# Editing an antibody Fv against galectin

The target, galectin: MALRFEASYPEGLCPGWSVIVKGETSSNANMFEINFLCNAGDQIAFHFNPRFSDSRIVCNSFLSNRWGPEEVTDTFPLKEKEPFQIEIYSDPDYFHVSIDENKILQYKHRQKQLSAITKLQVVKDVRISSMEITKRGLY

The starting Fv, numbered sequentially along each chain: VH: QVQLVQSGAEVKKPGASVKVSCKASGYTFTSYKMHWVRQAPGQGLEWMGYIKPDDGKTKYNEKFKGKATMTSDTSASTAYMELSSLRSDDTAVYYCARGLGPFSNAFGYWGQGTTVTVSS VL: DIVMTQSPSTLSASVGDRVTITCKASQSINIFLAWYQQKPGKAPKLLISDAKKLQSGVPSRFSGSGSGTEFTLTISSLQPDDFATYFCQQGASFPTTFGQGTKLEIK

Predicted structure:
């Protein structure tokens, strides 16, 4: 696993927060992942996987030692070797993903206990320049 | 109850400027973008841009860069759009609009519209 | 920019009819499509968000379907209040863009 960035937030994800990831993909990038992890059992609450090979974004969760059904979108605004900003906002029901202020998808929480989500990892064909949490609040 | 109340109709001559206001109530003004949409007579809807009242950042449709300037006053919960160097083809109804949520671009709330007429 | 193309431009129908309006996007917009109703002299009214999500206070005879590039608004049994102009809008990418509109007229 080519880990590029990791952050921990031990009190867990709070509804109303945005995680803002700034970075740039490699030349000839194949894919990268942003994973929202639960501490217990190596579970992935939200797997966000842009794939350059077929220009699709695949989202899923790894819970109870298995992958759930894939959710796929053909909206693919990422370009090789270009800077990007990905914002992932959490409300009580959904993750909302924007790339460079373009709304890409929403993903209904399968891990319903958001406080159990305590770690973010970014892996594979990407370089991260910054990651921050912005407390936008509930609306 | 979310409400957006716009300033009244304006009649202007070519070359003048106009500033349209949109007063918001019933929600936290700084938590949502304020969008502006125009509708020329007998035409469809065109998105012009937005302002983020919390930090004043704007995004403009390229068509309206240099024509429109969007500002806000957080103490008055009011957004503004100024149109400069008016021409007859700027004659339209101008709406302010807010999305359903902070990241939704589906406009659940609209001002009543401000008619701007540009005639010699 | 994403071009939204509605069809038909004008639709004539009678009270009680089932009508369908379609909207095509020039590229995928996932589910981020909205439908609006507009009557003369009034602001647009949001009917449906996220392709299928009916807004509060909108009658259940309105429904939306589709994803990706093709979307449909259906009115199952027209009522007199439904004669208006309808617009689709993509909310996925800036600039957000609207279809040209469909005028629904009484036959």
């Amino acid at each position: 696993m080519a880990l590029r960035f990791e952050a921990s937030y031990p009190e867990g994800l709070c509804p109303g927060w945005s995680v803002i990831v700034k970075g740039e993909t490699s030349s000839n990038a194949n894919m990268f992942e942003i994973n929202f992890l639960c501490n217990a059992g190596d579970q992935i609450a939200f797997h966000f996987n842009p794939r350059f090979s077929d220009s699709r974004i695949v989202c899923n969760s790894f819970l109870s030692n298995r992958w759930g059904p894939e959710e796929v979108t053909d909206t693919f605004p990422l370009k090789e070797k270009e800077p990007f900003q990905i914002e992932i906002y959490s409300d009580p029901d959904y993750f909302h993903v924007s790339i460079d202020e373009n709304k890409i998808l929403q993903y209904k929480h399968r891990q319903k206990q958001l406080s159990a989500i305590t770690k973010l990892q970014v892996v594979k064909d990407v370089r991260i320049s910054s990651m921050e949490i912005t407390k936008r609040g509930l609306y | 109850q979310v409400q957006l109340v716009q300033s009244g109709a304006e009649v202007k001559k070519p070359g003048a400027s106009v500033k349209v206001s949109c007063k918001a109530s019933g929600y936290t003004f700084t938590s949502y973008k304020m969008h502006w949409v125009r509708q020329a007579p007998g035409q469809g809807l065109e998105w012009m841009g937005y302002i983020k009242p919390d930090d004043g950042k704007t995004k403009y449709n390229e068509k309206f860069k240099g024509k429109a300037t969007m500002t806000s006053d957080t103490s008055a919960s009011t957004a503004y759009m100024e149109l400069s160097s008016l021409r007859s083809d700027d004659t339209a109804v101008y709406y302010c609009a807010r999305g359903l949520g902070p990241f939704s671009n589906a406009f659940g709330y609209w001002g009543q519209g401000t008619t701007v007429t540009v005639s010699s | 920019d994403i071009v939204m193309t509605q069809s038909p431009s004008t639709l004539s129908a009678s009270v009680g009819d089932r009508v369908t309006i379609t909207c095509k996007a020039s590229q995928s917009i996932n589910i981020f499509l909205a439908w609006y109703q507009q009557k003369p002299g009034k602001a647009p009214k949001l009917l449906i968000s996220d392709a299928k999500k009916l807004q509060s206070g909108v009658p259940s005879r309105f429904s939306g379907s589709g994803s990706g590039t093709e979307f449909t608004l259906t009115i199952s049994s027209l009522q007199p209040d439904d004669f208006a102009t309808y617009f689709c809008q993509q909310g996925a990418s800036f600039p957000t863009t609207f279809g040209q509109g469909t005028k629904l007229e009484i036959k």

Every structure and every verdict on binding below came from computation, and none was measured.

## VL Ser28Leu/Asp50Tyr

The first variant enlarged two small polar residues: VL Ser28 in CDR-L1, which grazed target Asp74 and Thr75, and VL Asp50 in CDR-L2, which brushed target Gln106. Predicted affinity was lower, so the starting design remained the parent, the best design so far and the base for further edits. The variant could not be placed reliably on the target. Crowding was a possible cause, from either edit.

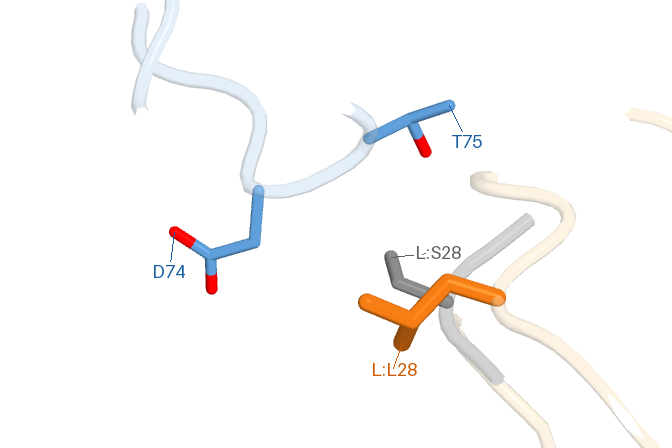
VL Ser28Leu beside target Asp74 and Thr75, with the old side chain in gray, the new one in orange and target residues in blue. Each close-up shows one of several predicted models, with close polar atoms joined by dashes; some don't hold up in repeat predictions, and the text doesn't count them.

## VH Tyr50Arg and VL Phe32Gln

VH Tyr50 in CDR-H2 hydrogen-bonded to target Glu101, while VL Phe32 in CDR-L1 lay against target Lys103, Ile104 and Leu105. Replacing them with arginine and glutamine reduced predicted binding. No dependable complex emerged. Arginine could in principle pair with glutamate, but that apparently did not offset the loss of two aromatic side chains.

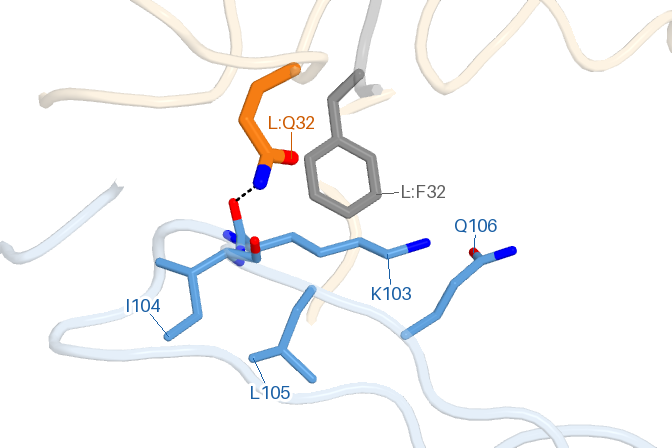
VL Phe32Gln with target Lys103, Ile104, Leu105 and Gln106.

## VL Phe32Leu

Here only VL Phe32 changed, trading its ring on the target's Lys103 to Leu105 strand for leucine. The edit was predicted to weaken binding, and it left the Fv's position uncertain. Hydrophobicity alone seemed insufficient, perhaps because a branched side chain covers a strand less well than a flat ring.

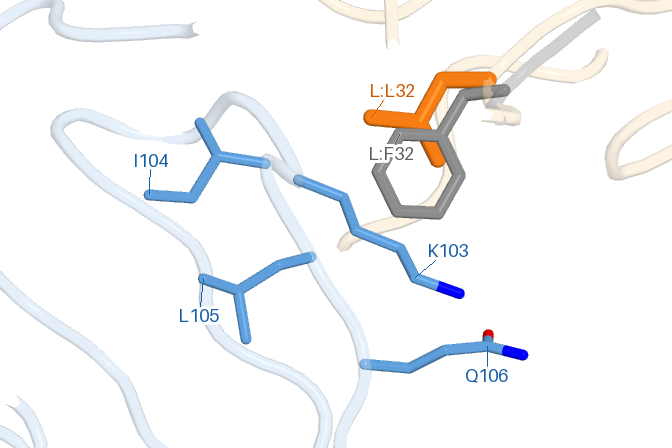
VL Phe32Leu beside target residues Lys103 to Gln106.

## VH Phe103Thr and VL Phe32Asp

Threonine replaced VH Phe103 in CDR-H3, which rested on target Glu87 and Tyr89, and aspartate replaced VL Phe32 over target Lys103 to Leu105. Predicted affinity fell, with no trustworthy arrangement to inspect. Two patches of packing were probably lost together, and their separate costs could not be distinguished.

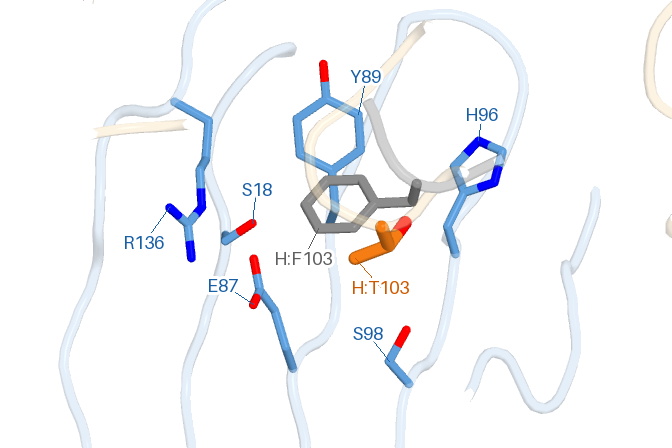
VH Phe103Thr among target residues including Glu87, Tyr89, His96 and Arg136.

## VL Phe32Asp

This variant changed only VL Phe32, putting aspartate where the ring had covered target Lys103 to Leu105. Predicted binding was reduced, and the complex was poorly defined. A negative charge near the target's lysine appeared to be no substitute for broad packing, and burying a carboxylate is generally costly.

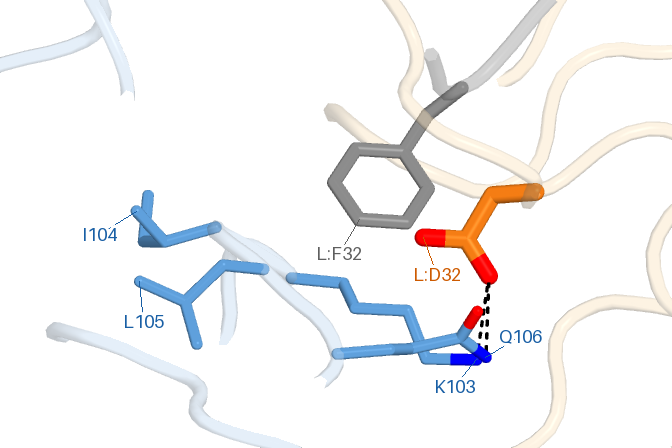
VL Phe32Asp with the target strand from Lys103 to Gln106.

## VH Ser31Phe

VH Ser31 in CDR-H1 had no consistent contact with the target. With phenylalanine there, predicted affinity was higher, and this variant became the parent.

The new ring lay against target Arg136 and Gly137, in a loop near the C terminus. Elsewhere, VH Phe103 gained a backbone hydrogen bond to target Lys103. The likely benefit was reach: phenylalanine can cover an arginine side chain and the exposed backbone of a glycine from a position where serine falls short.

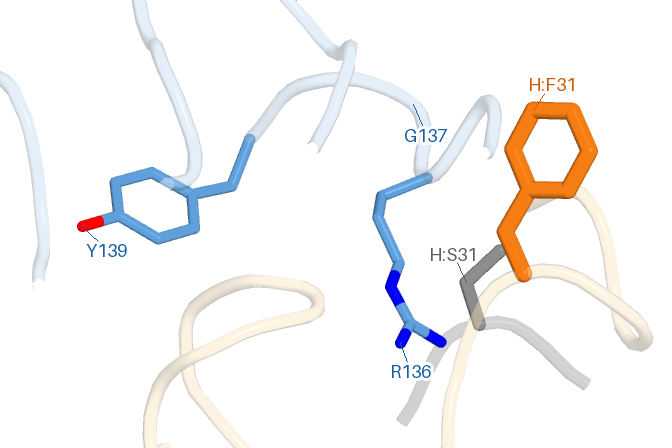
VH Ser31Phe beside target Arg136, Gly137 and Tyr139.

## VL Phe32Trp/Phe94Glu

VL Phe32, on target Lys103 to Leu105, grew to tryptophan, and VL Phe94 in CDR-L3, lightly touching target Glu101 and Asn102, became glutamate. Predicted affinity was much lower than the new parent's. No convincing binding mode was found. The larger ring may have fitted badly, the new acid may have repelled target Glu101, or both.

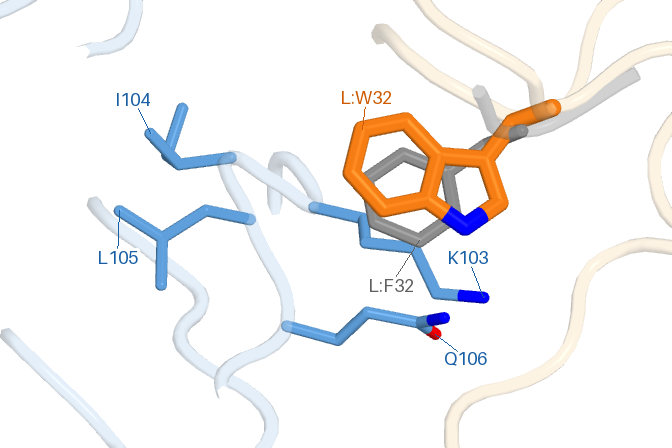
VL Phe32Trp next to target Lys103, Ile104, Leu105 and Gln106.

## VL Phe32Gln

Glutamine was next tried by itself in place of VL Phe32, the ring on target Lys103 to Leu105. Predicted binding dropped sharply, and the Fv had no well-defined placement. A flexible polar side chain presumably could not reproduce the ring's packing, even with VH Phe31 available to help elsewhere.

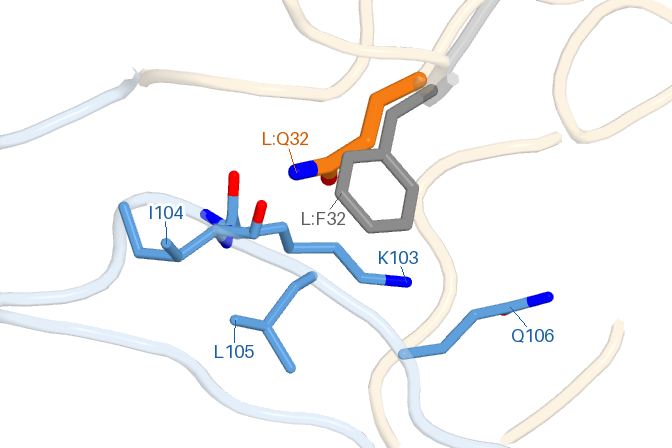
VL Phe32Gln, laid onto the parent's pose, with target Lys103 to Gln106.

## VH Pro102Lys

VH Pro102 in CDR-H3 nestled against target Arg136, Gly137 and Tyr139. Changing it to lysine was predicted to weaken binding.

The lysine hydrogen-bonded to the backbone of target Arg136 and kept contact with Tyr139. New packing also joined VH Tyr32 to target Tyr139 and VH Phe103 to target Arg136. However, VH Phe31 lost its packing on target Gly137, as did VH Phe103 on target His96 and Lys103. Proline's rigidity may have positioned these rings in a way worth more than the new contacts.

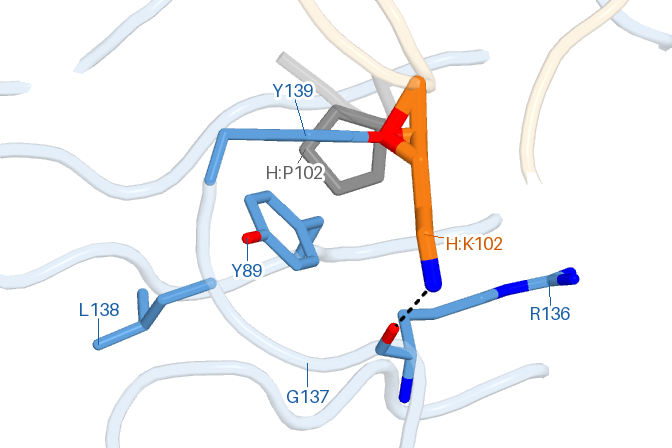
VH Pro102Lys with target Tyr89 and the loop from Arg136 to Tyr139.

## VL Gly91His

Histidine replaced VL Gly91, a CDR-L3 residue that only skimmed target Lys103. Predicted affinity was lower. The model was too uncertain to show why, though a bulky ring may be hard to accommodate where there had been no side chain.

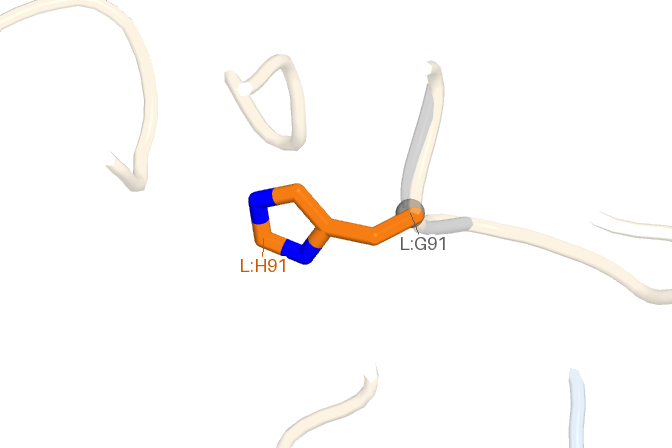
VL Gly91His, with no target residue close enough to be drawn.

## VH Phe31Glu/Lys59Val

VH Phe31, lying on target Arg136 and Gly137, became glutamate, while VH Lys59 in CDR-H2, just reaching target Glu101, became valine. Together the edits greatly reduced predicted binding and left no reliable complex. Lost ring packing and the removal of a positive charge near target Glu101 could each have contributed.

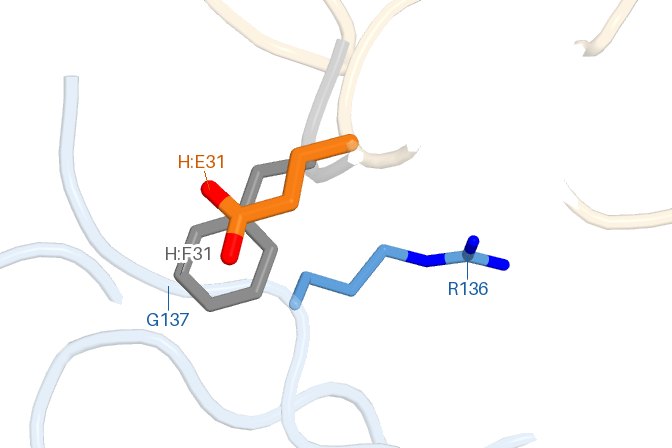
VH Phe31Glu beside target Arg136 and Gly137.

## VH Phe31Ile and VL Phe32Pro

Isoleucine took the place of VH Phe31 on target Arg136 and Gly137, and proline that of VL Phe32 on target Lys103 to Leu105. Predicted affinity was far lower, and the binding geometry was unresolved. Earlier variants suggested that losing VL Phe32 could have been enough, so this pair said little about isoleucine.

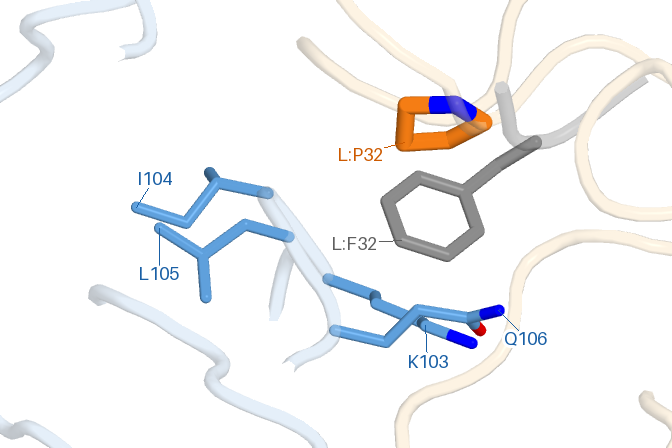
VL Phe32Pro alongside target Lys103 to Gln106.

## VH Phe31Asp and VL Ala92Gln

This variant exchanged VH Phe31, on target Arg136 and Gly137, for aspartate. It also put glutamine at VL Ala92 in CDR-L3, whose backbone hydrogen-bonded to that of target Lys103. Predicted binding was reduced, and the parent was kept.

VL Gln92 preserved the backbone bond and added packing against target Lys103. VH Asp31, however, only grazed target Arg136, forming no salt bridge, and VL Asn30 lost a hydrogen bond to target Thr73. The losses probably outweighed the added packing.

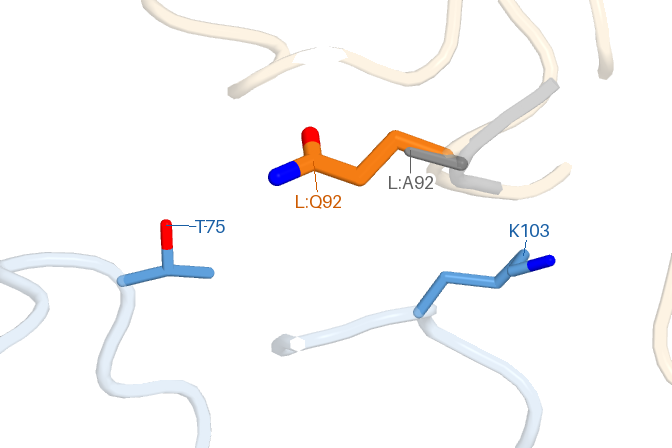
VL Ala92Gln with target Thr75 and Lys103.

## VH Asn105Asp and VL Ala92Gln

Aspartate replaced VH Asn105 in CDR-H3, which made glancing contact with target Lys103, and glutamine again replaced VL Ala92, that lysine's backbone partner. The pair was predicted to strengthen binding, and both edits passed into the parent.

VH Asp105 formed a salt bridge with target Lys103. VL Gln92 kept the backbone pairing, made another hydrogen bond to the lysine's backbone and packed against it. Further packing appeared between VH Leu100 and target Tyr139, and between VH Pro102 and target Tyr89. On the other hand, VH Phe103 lost its backbone hydrogen bond to target Lys103, and VH Lys33 brought a like charge close to that lysine. Engaging the lysine from both chains plausibly explained the gain, though neither edit was tested alone.

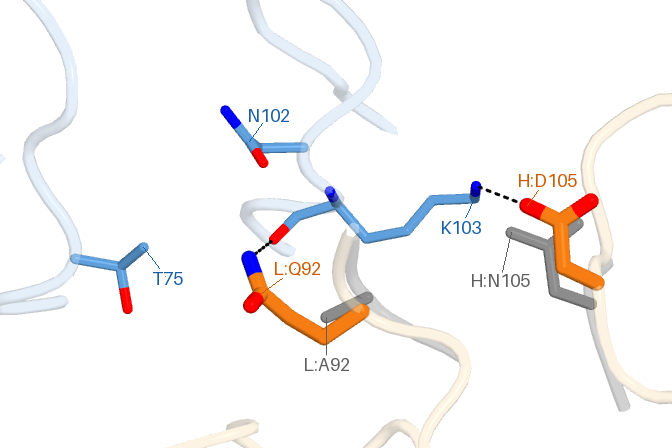
VL Ala92Gln and VH Asn105Asp with target Thr75, Asn102 and Lys103.

## VL Phe94His

In this parent, VL Phe94 leaned on target Glu101. Swapping it for histidine lowered predicted affinity steeply. No credible docking remained to explain so large an effect, but the smaller, more polar ring may have lacked the necessary packing surface.

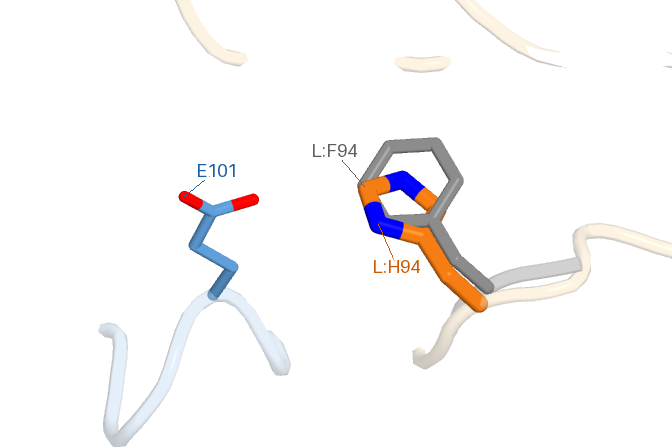
VL Phe94His beside target Glu101.

## VH Leu100Val and VL Gly91Ala

VH Leu100 in CDR-H3, which pressed against target Tyr139, was shortened to valine, and VL Gly91, at the fringe of target Lys103, became alanine. Predicted binding improved, making this variant the parent.

VH Val100 only brushed target Tyr139, and VL Ala91 remained marginal to target Lys103, so these contacts did not explain the gain. Either edit may have steadied its loop, since both new residues allow fewer conformations.

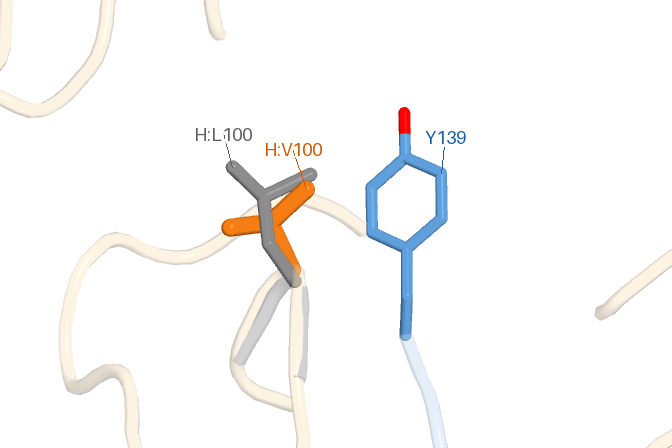
VH Leu100Val next to target Tyr139.

## VL Gln92Asp

VL Gln92 held target Lys103 through packing and two hydrogen bonds to its backbone. Aspartate in its place was predicted to weaken binding greatly, and the edit was dropped. The complex could not be modelled with confidence. Because alanine had been tolerated here, shorter length alone was an unlikely cause; a carboxylate may have been unwelcome beside the paired backbones.

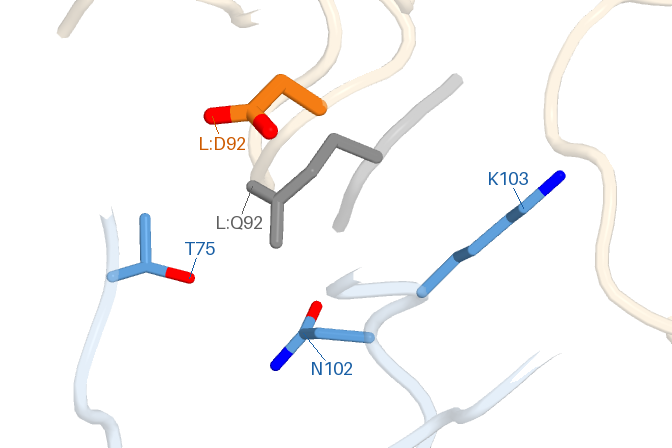
VL Gln92Asp with target Thr75, Asn102 and Lys103.

## The resulting design

The best design overall carried VH Ser31Phe/Leu100Val/Asn105Asp and VL Gly91Ala/Ala92Gln. Its predicted affinity was much higher than the starting design's, and its interface was modelled with confidence.

Its sequence: VH: QVQLVQSGAEVKKPGASVKVSCKASGYTFTFYKMHWVRQAPGQGLEWMGYIKPDDGKTKYNEKFKGKATMTSDTSASTAYMELSSLRSDDTAVYYCARGVGPFSDAFGYWGQGTTVTVSS VL: DIVMTQSPSTLSASVGDRVTITCKASQSINIFLAWYQQKPGKAPKLLISDAKKLQSGVPSRFSGSGSGTEFTLTISSLQPDDFATYFCQQAQSFPTTFGQGTKLEIK

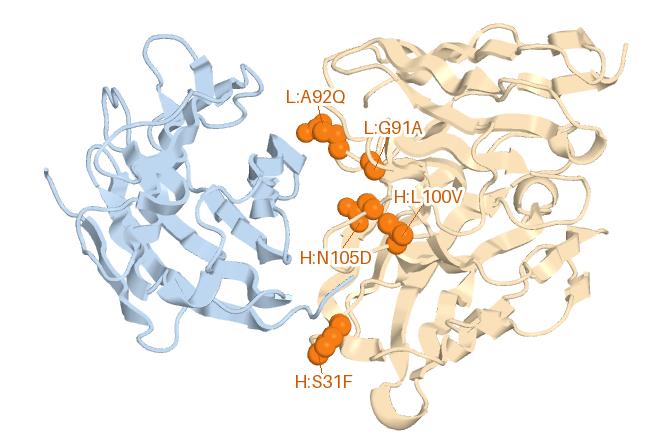
The whole final complex, with galectin in pale blue, the Fv in pale orange and side chains that differ from the start as orange spheres.

## What this galectin wants from a binder

The predictions favored a close fit around the target strand from Lys103 to Gln106. VL Phe32 covered all four residues in the final model, and leucine, glutamine and aspartate each lowered predicted affinity as single edits. Beside it, VL Asn30 hydrogen-bonded to the backbone of target Ile104, while VL Ile31 and Asp50 met target Gln106. Target Lys103 was best served by an acid at VH 105 for its charge, together with a neutral glutamine at VL 92 for its backbone.

Aromatic packing was also favored on the VH side. VH Phe31 covered target Arg136 and Gly137, and VH Phe103 spread across a patch including target Glu87, Tyr89, His96 and Ser98, with rigid proline preferred over lysine at VH 102. Target Glu101 received a hydrogen bond from VH Tyr50, a salt bridge from VH Lys59 and packing from VL Phe94, although only the last was edited in isolation. At the margins, compact valine at VH 100 and alanine at VL 91 were favored as a pair.

The predictions argued against giving up the interface phenylalanines, placing a residue as bulky as histidine at VL 91, or adding an acid merely because a target lysine or arginine was nearby. The one added acid in a variant with improved predicted binding, VH Asp105, formed a salt bridge from a position that had little contact to lose.